User: The target is the allosteric (dimerisation) domain-containing protein of 2-isopropylmalate synthase LeuA from Gordonia, and the binder is a nanobody. Where does it sit?

Target: MRSIQIHPTSLTPYGHGVRRLPTWFPPEAATMTTASFNNTYAPTGAISLDDLRIEPSAADMVRCTANVTVAARTVSLEATAAGTIGAMTSMLYDIGAGVEIMSFYQQTEGAEIITYLLCDRDGDRCWSYGRGRTGDESAVNALISGANQLAKN

Starting nanobody: QVQLVESGGGLVQAGGSLRLSCAASGNIRSTYISGWYRQTPGSQRELVATILTINGKDAGNTNYVDSVKGRFTISGDNAKNTVYLQMSSLKPEDTAVYYCNLREFPDDPGEPYNYWGQGTQVTVSS

Predicted structure:
């Protein structure tokens, strides 16, 4: 198996699933079960993204519109930014759930892209994780997970 | 492999403005966090501002230390591999050596590559 990298979701023949994580991610996460890992770094919470549309805009900007449910209320949000992650950050700030990205890593896992974040909100930090079919989708999912973790605190 | 060159520092009166520039050269990956730190003698370097670039584009995600929020603005010109710090309403406590930082994330999981500039002095007189 010399040509196969061990990534999250890959397992050895002995059931020894070891994730290849960024160095800044907690080392104990490397050997968690998938369920424990997801519950810790990709928990659901008060904030869920129901729909996201991404459109090109002038000057290399993107215009994003989203339907977001916050504590059982759905709101429509809009932002224009240099990229989708920035637009989502702005929309989260608009609902009082903004977080800042301190560390970022993406990798491809089969047909999916995985994003790892270190998030910060007013000095409180968490690690988060997201998956998606695109880099933007996986990063947005990781960002919302970070917002949910830091809102619970 | 990556060299960072700061410019734009100097002496300015309180209430004034400065714009720092950090030009990066060499083989720079398309995803990185760049920004500015500052240091006074006898203290550790303090984060001032950071900005995230993903796939060669400014992601719009920024971070600022509380003491500069509303006064400093970080921005990037990715075509020139340059990051800027626009400093306004400068105070004497902003006096420090300002260091440019660029932190790359390799395609494989691993330790990010971390690059520092030589620093540029900013002095704010009362």
């Amino acid at each position: 198996m010399r040509s196969i990298q061990i990534h999250p979701t890959s397992l050895t023949p002995y059931g020894h699933g070891v994730r290849r994580l960024p160095t800044w991610f907690p080392p104990e996460a490397a050997t968690m079960t998938t369920a424990s890992f997801n519950n810790t770094y990709a928990p659901t919470g008060a904030i869920s993204l129901d729909d996201l549309r991404i459109e090109p805009s002038a000057a290399d900007m993107v215009r994003c519109t989203a339907n977001v449910t916050v504590a059982a209320r759905t709101v429509s949000l809009e932002a224009t930014a240099a990229g989708t992650i920035g637009a989502m950050t702005s929309m989260l700030y608009d609902i009082g759930a903004g977080v800042e990205i301190m560390s970022f890593y993406q990798q491809t896992e089969g047909a999916e892209i995985i994003t790892y974040l270190l998030c910060d909100r007013d000095g409180d930090r968490c690690w988060s994780y997201g998956r998606g079919r695109t880099g933007d989708e996986s990063a947005v999912n990781a960002l919302i997970s970070g917002a949910n973790q830091l809102a619970k605190n | 492999q990556v060299q960072l060159v700061e410019s734009g520092g100097g002496l300015v009166q309180a209430g004034g403005s400065l714009r720092l520039s950090c030009a990066a050269s060499g083989n720079i990956r398309s995803t990185y966090i760049s920004g500015w730190y500052r240091q006074t003698p006898g203290s550790q370097r303090e984060l001032v501002a950071t900005i995230l670039t993903i796939n060669g584009k400014d992601a719009g995600n920024t971070n600022y230390v509380d003491s500069v929020k509303g006064r400093f603005t970080i921005s990037g010109d990715n075509a020139k591999n340059t990051v800027y710090l626009q400093m306004s309403s400068l105070k004497p406590e902003d006096t420090a050596v300002y260091y440019c930082n660029l932190r790359e994330f390799p395609d494989d999981p691993g330790e990010p590559y971390n690059y520092w500039g030589q620093g540029t002095q900013v002095t704010v007189s009362s």

Expert: It covers the target's Glu100 to Tyr105 strand, the helix around Ile85 and the loop around Thr23. Numbering is sequential along each chain, rather than by an antibody scheme. All structures and effects here are a model's predictions, unverified by experiment. Each mutant is compared with the reference, the best nanobody so far.

User: What does Pro106Ile in CDR3 do?

Expert: It is predicted to impair binding. Proline only grazes target Tyr105, and the mutant has no reliable placement. The ring may matter for shaping the loop.

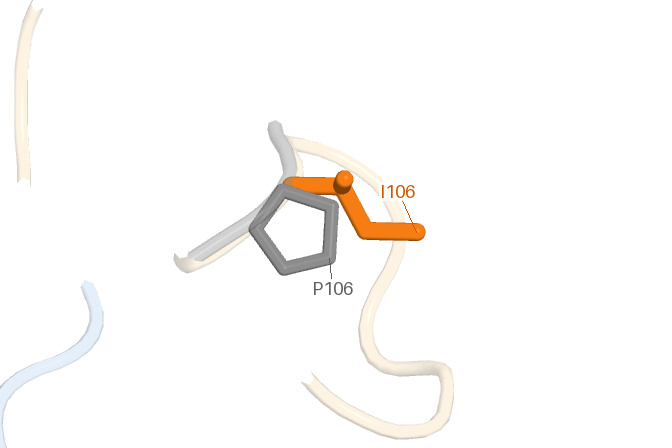
Pro106Ile, with the old side chain gray and the new one orange; target residues, blue in these close-ups, are too distant to appear here. These views use one predicted model apiece and draw its polar contacts as dashes; the discussion ignores those that don't recur across predictions.

User: And Ile54Val in CDR2?

Expert: The calculation favors it, so it becomes the reference. Both residues lie against target Ile85 and Phe104, leaving the gain unexplained by contacts. The smaller side chain may fit more comfortably.

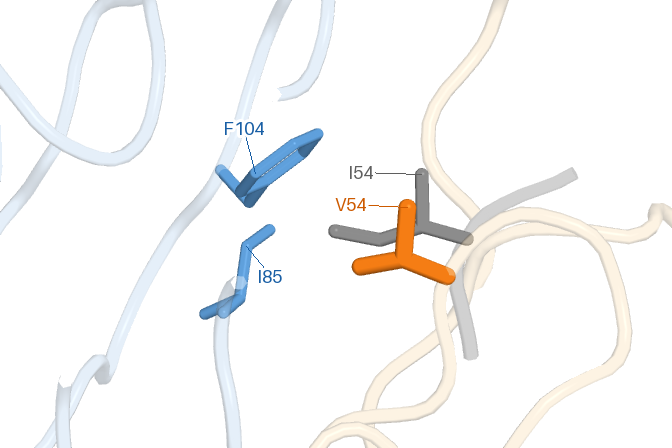
Ile54Val with target Ile85 and Phe104.

User: What about Val54Leu at the same position?

Expert: This is predicted to destabilize the complex greatly. Valine's fit against target Ile85 and Phe104 gives way to an uncertain arrangement. Unlike valine and isoleucine, leucine branches farther from the backbone, which may suit this spot poorly.

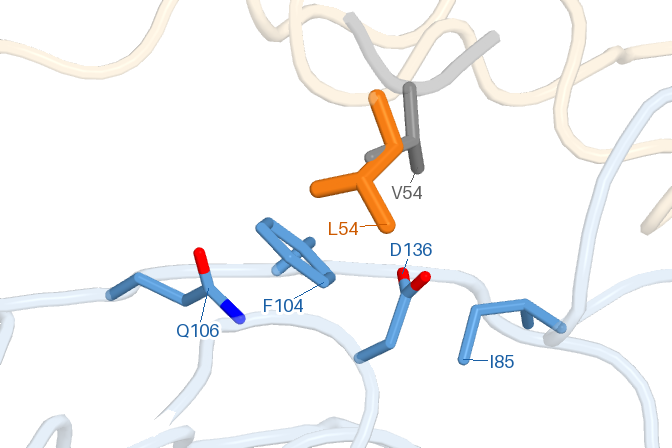
Val54Leu with target Ile85, Phe104, Gln106 and Asp136.

User: How do Lys57Ser and Asp58Tyr fare together in CDR2?

Expert: The pair is strongly disfavored by the calculation. Lysine originally brushes target Asp60 and Ala82, and aspartate brushes Ala82 and Gly83. The mutant cannot be positioned with confidence, and neither substitution can be blamed alone.

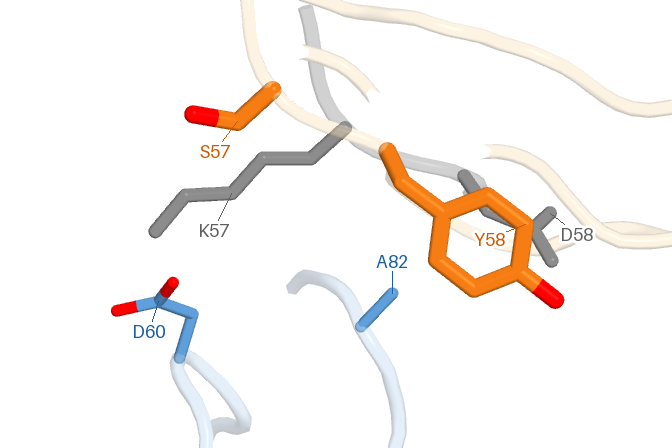
Lys57Ser and Asp58Tyr with target Asp60 and Ala82.

User: What happens with Pro109Gly in CDR3?

Expert: It is predicted to improve binding greatly and is carried forward. Proline rests on target Arg20, Leu21 and Tyr105, whereas glycine makes a backbone-to-backbone hydrogen bond with target Thr23. Glycine's flexibility probably permits that approach, outweighing the lost packing, including nanobody Val54's against target Ile85.

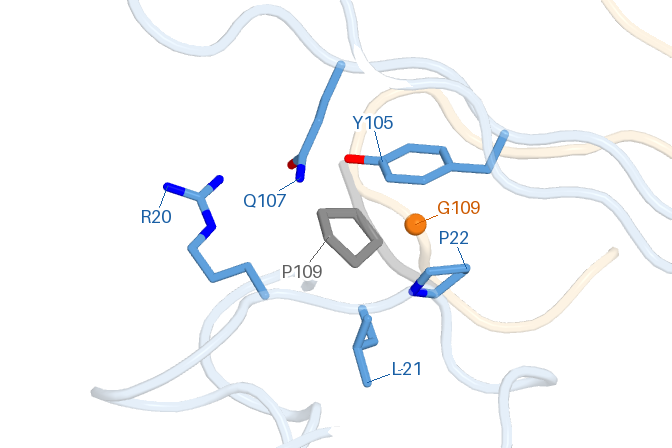
Pro109Gly with target Arg20, Leu21, Pro22, Tyr105 and Gln107.

User: And Arg103Trp, also in CDR3?

Expert: The calculation heavily disfavors it. Arginine hydrogen-bonds to the backbone of target Met102, while tryptophan finds no lasting contact, although nanobody Leu52 gains one with target Ile85. A long, flexible donor seems better suited to this strand.

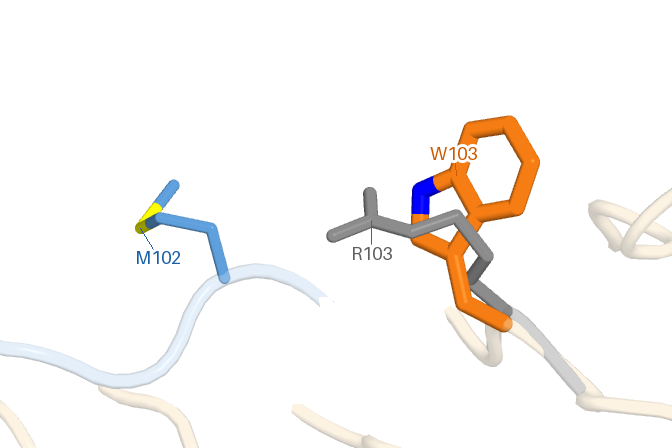
Arg103Trp with target Met102.

User: What does Phe105Arg do in that loop?

Expert: Binding is predicted to be severely impaired. Phenylalanine lies against target Ser103, but with arginine the model settles on no dependable arrangement. A flat, nonpolar ring may be needed here.

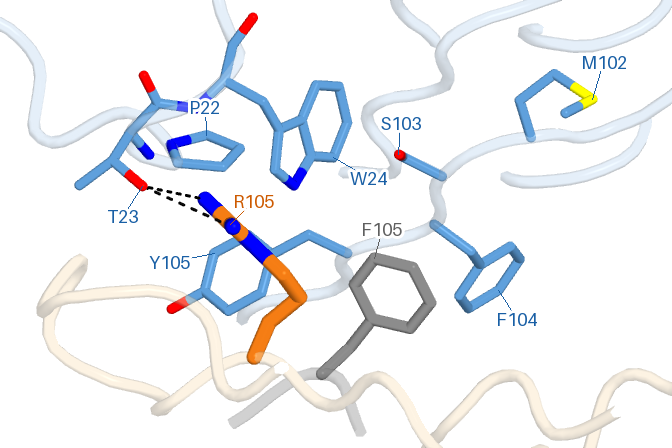
Phe105Arg with target Pro22 to Trp24 and Met102 to Tyr105.

User: How about Gly110Tyr, farther along CDR3?

Expert: It is predicted to destabilize the complex. Glycine skims target Thr23, while tyrosine reaches target His7. That new contact may come at the cost of a backbone shape that glycine adopts more easily.

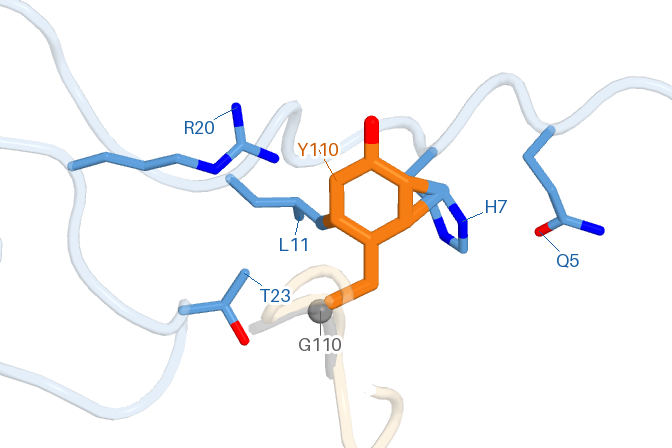
Gly110Tyr with target Gln5, His7, Leu11, Arg20 and Thr23.

User: What about Ala59Asn in CDR2 with Asp107Glu in CDR3?

Expert: Together they are predicted to stabilize the complex, and both enter the reference. Alanine's contact with target Ile85 and backbone bond to Gly86 disappear, with asparagine only near target Ala82. However, nanobody Asp58 shifts from target Ala82 onto Gly83 and bonds to the Thr84 backbone, while nanobody Val54 regains target Ile85. Glutamate keeps aspartate's backbone bond to target Tyr105. The CDR2 rearrangement may explain the gain, but neither substitution is tested alone.

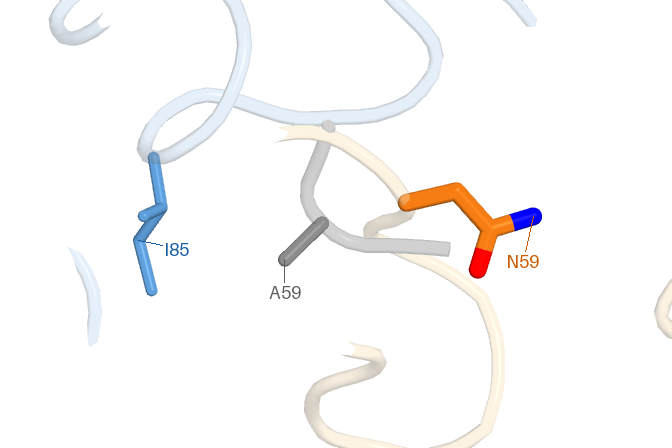
Ala59Asn with target Ile85.

User: And Asp58Gln in CDR2?

Expert: This mutant is disfavored by the calculation. Aspartate nestles against target Gly83 and Ile85 and hydrogen-bonds to the backbone of Thr84, Ile85 and Gly86. It probably caps the helix start, where exposed amide groups welcome a negative charge, despite target Asp136 nearby. Glutamine merely grazes target Ala82 and Gly83. Nanobody Asn59 moves onto the helix, but Val54 and framework Asn61 lose packing.

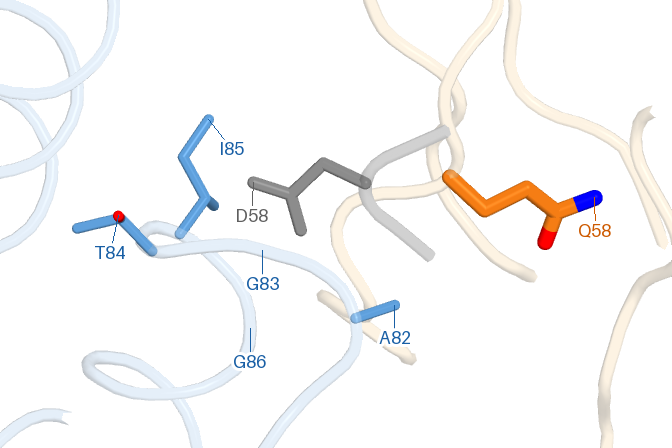
Asp58Gln with target Ala82 to Gly86.

User: What does Thr31Asn do in CDR1?

Expert: It is predicted to improve binding, making it the new reference. Both residues touch target Phe104, so the benefit may be indirect. Nanobody Lys57 gains a hydrogen bond to the target Ala82 backbone, framework Asn63 meets target Met102, and framework Lys69 forms a salt bridge with target Asp122.

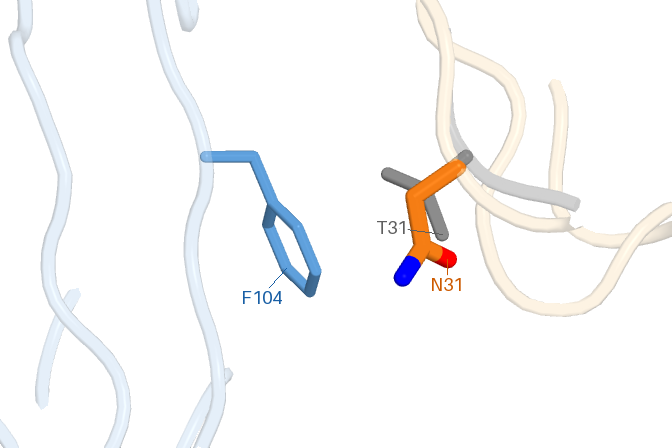
Thr31Asn with target Phe104.

User: And Asn31Ile?

Expert: The calculation strongly disfavors it. Isoleucine still contacts target Phe104, but nanobody Lys57 loses its hold on target Asp60 and Ala82. Greater hydrophobicity beside an aromatic ring apparently does not guarantee a better fit.

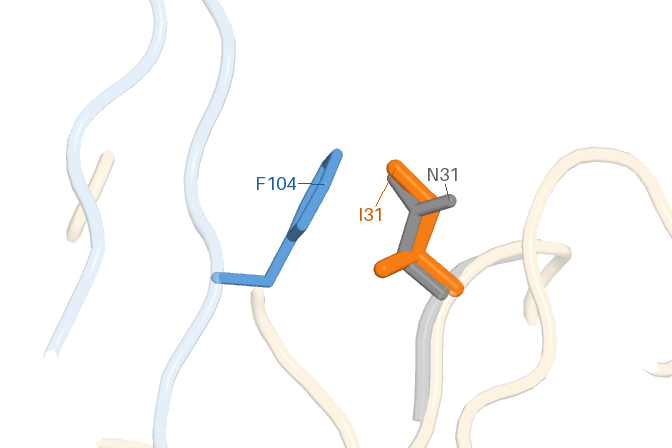
Asn31Ile with target Phe104.

User: How does Gly109Asn fare in CDR3?

Expert: It is predicted to destabilize the complex substantially. Asparagine lies against and hydrogen-bonds with target Leu21 and Tyr105, and nanobody Glu111 settles against target Thr23. Yet glycine's backbone bond to Thr23 is gone, as is nanobody Lys57's bond to target Ala82. As with proline, a side chain here seems to displace the loop.

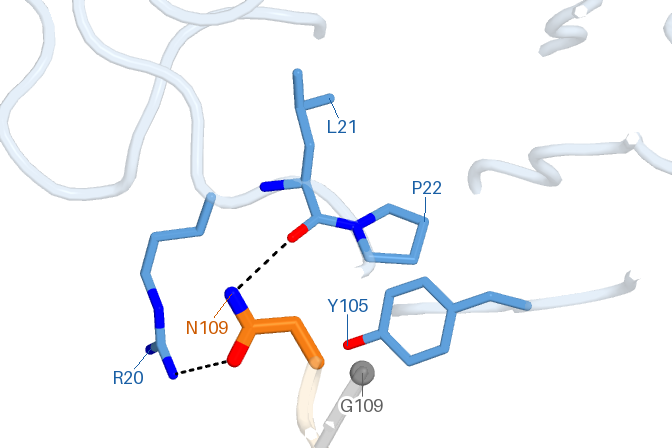
Gly109Asn with target Arg20, Leu21, Pro22 and Tyr105.

User: What about Asp58Asn combined with Gly109Pro?

Expert: A large impairment of binding is predicted. Asparagine drops aspartate's bonds to the target helix and only skirts Ala82, though nanobody Asn59 picks up target Ile85. Proline trades the Thr23 backbone bond for packing on target Arg20 and Tyr105, and nanobody Lys57 and Glu111 also lose bonds. Both losses echo earlier mutants, but their shares cannot be separated.

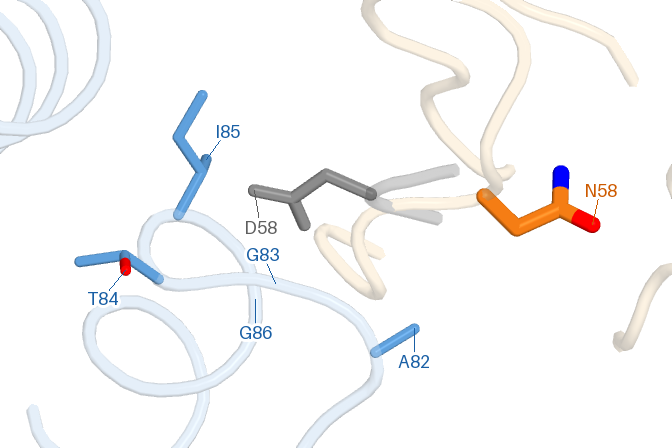
Asp58Asn with target Ala82 to Gly86.

User: And Phe105Ser in CDR3?

Expert: It is heavily disfavored by the calculation. The ring's packing against target Ser103 and Phe104 is replaced by a hydrogen bond to target Trp24. Nanobody Ile33 and Leu52 gain contacts, but Lys57 and Asp58 lose bonds to target Ala82 and Thr84. Like arginine, serine seems unable to replace the ring's nonpolar surface.

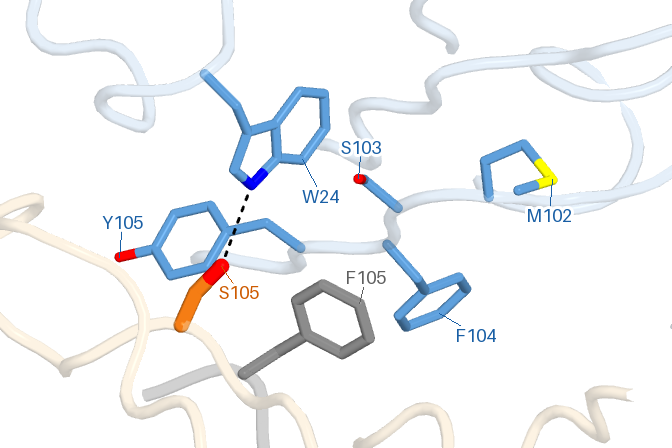
Phe105Ser with target Trp24 and Met102 to Tyr105.

User: What does Asn31Leu do in CDR1?

Expert: The complex is predicted to be greatly destabilized. Leucine keeps the contact with target Phe104, but nanobody Phe105 loses its own, and Lys57 releases target Asp60. Together with isoleucine, this suggests a preference for a small polar residue.

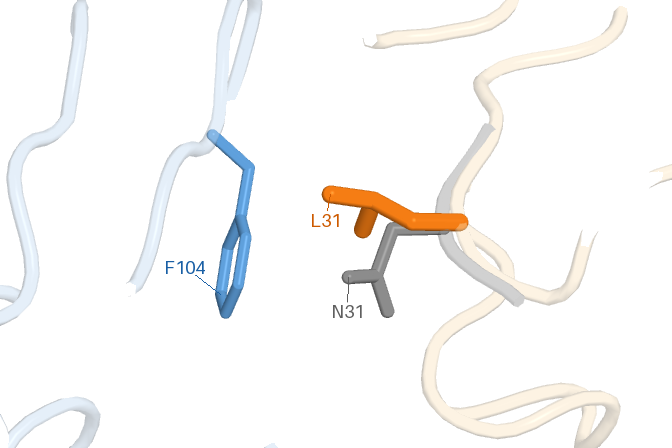
Asn31Leu with target Phe104.

User: Which design is best overall, and what does this target want?

Expert: The best carries Thr31Asn, Ile54Val, Ala59Asn, Asp107Glu and Pro109Gly. The calculation strongly favors it over the start and models its interface confidently.

Final nanobody: QVQLVESGGGLVQAGGSLRLSCAASGNIRSNYISGWYRQTPGSQRELVATILTVNGKDNGNTNYVDSVKGRFTISGDNAKNTVYLQMSSLKPEDTAVYYCNLREFPEDGGEPYNYWGQGTQVTVSS

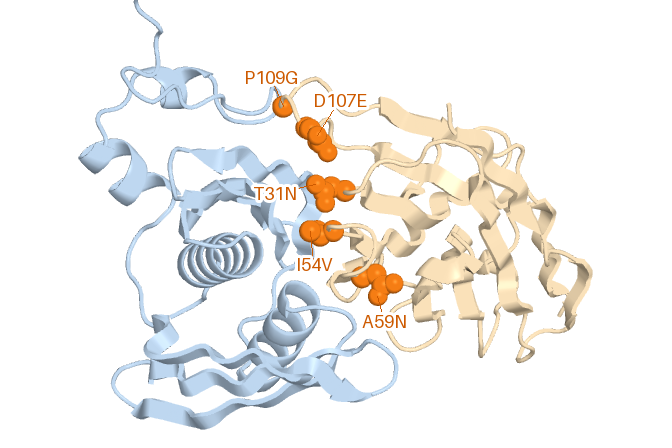
The final complex, with the target pale blue, the nanobody pale orange and side chains that differ from the start as orange spheres.

The predictions favor surrounding target Phe104 with the nanobody's compact Val54, aromatic Phe105 and polar Asn31, alongside Leu52. They also favor hydrogen bonds to the target's backbone: nanobody Asp58 to the Thr84 to Gly86 helix start, Arg103 to Met102, and Gly109 to Thr23. Nanobody Lys57, Asn61, Lys69 and Glu107 add polar contacts, though their individual importance is untested.

In the nanobody, the predictions argue against leucine at 54, large aliphatic residues at 31, and replacing Asp58, Arg103, Phe105 or Pro106. They favor keeping glycine at 109 and 110, where the side chains tried make contacts yet fare worse.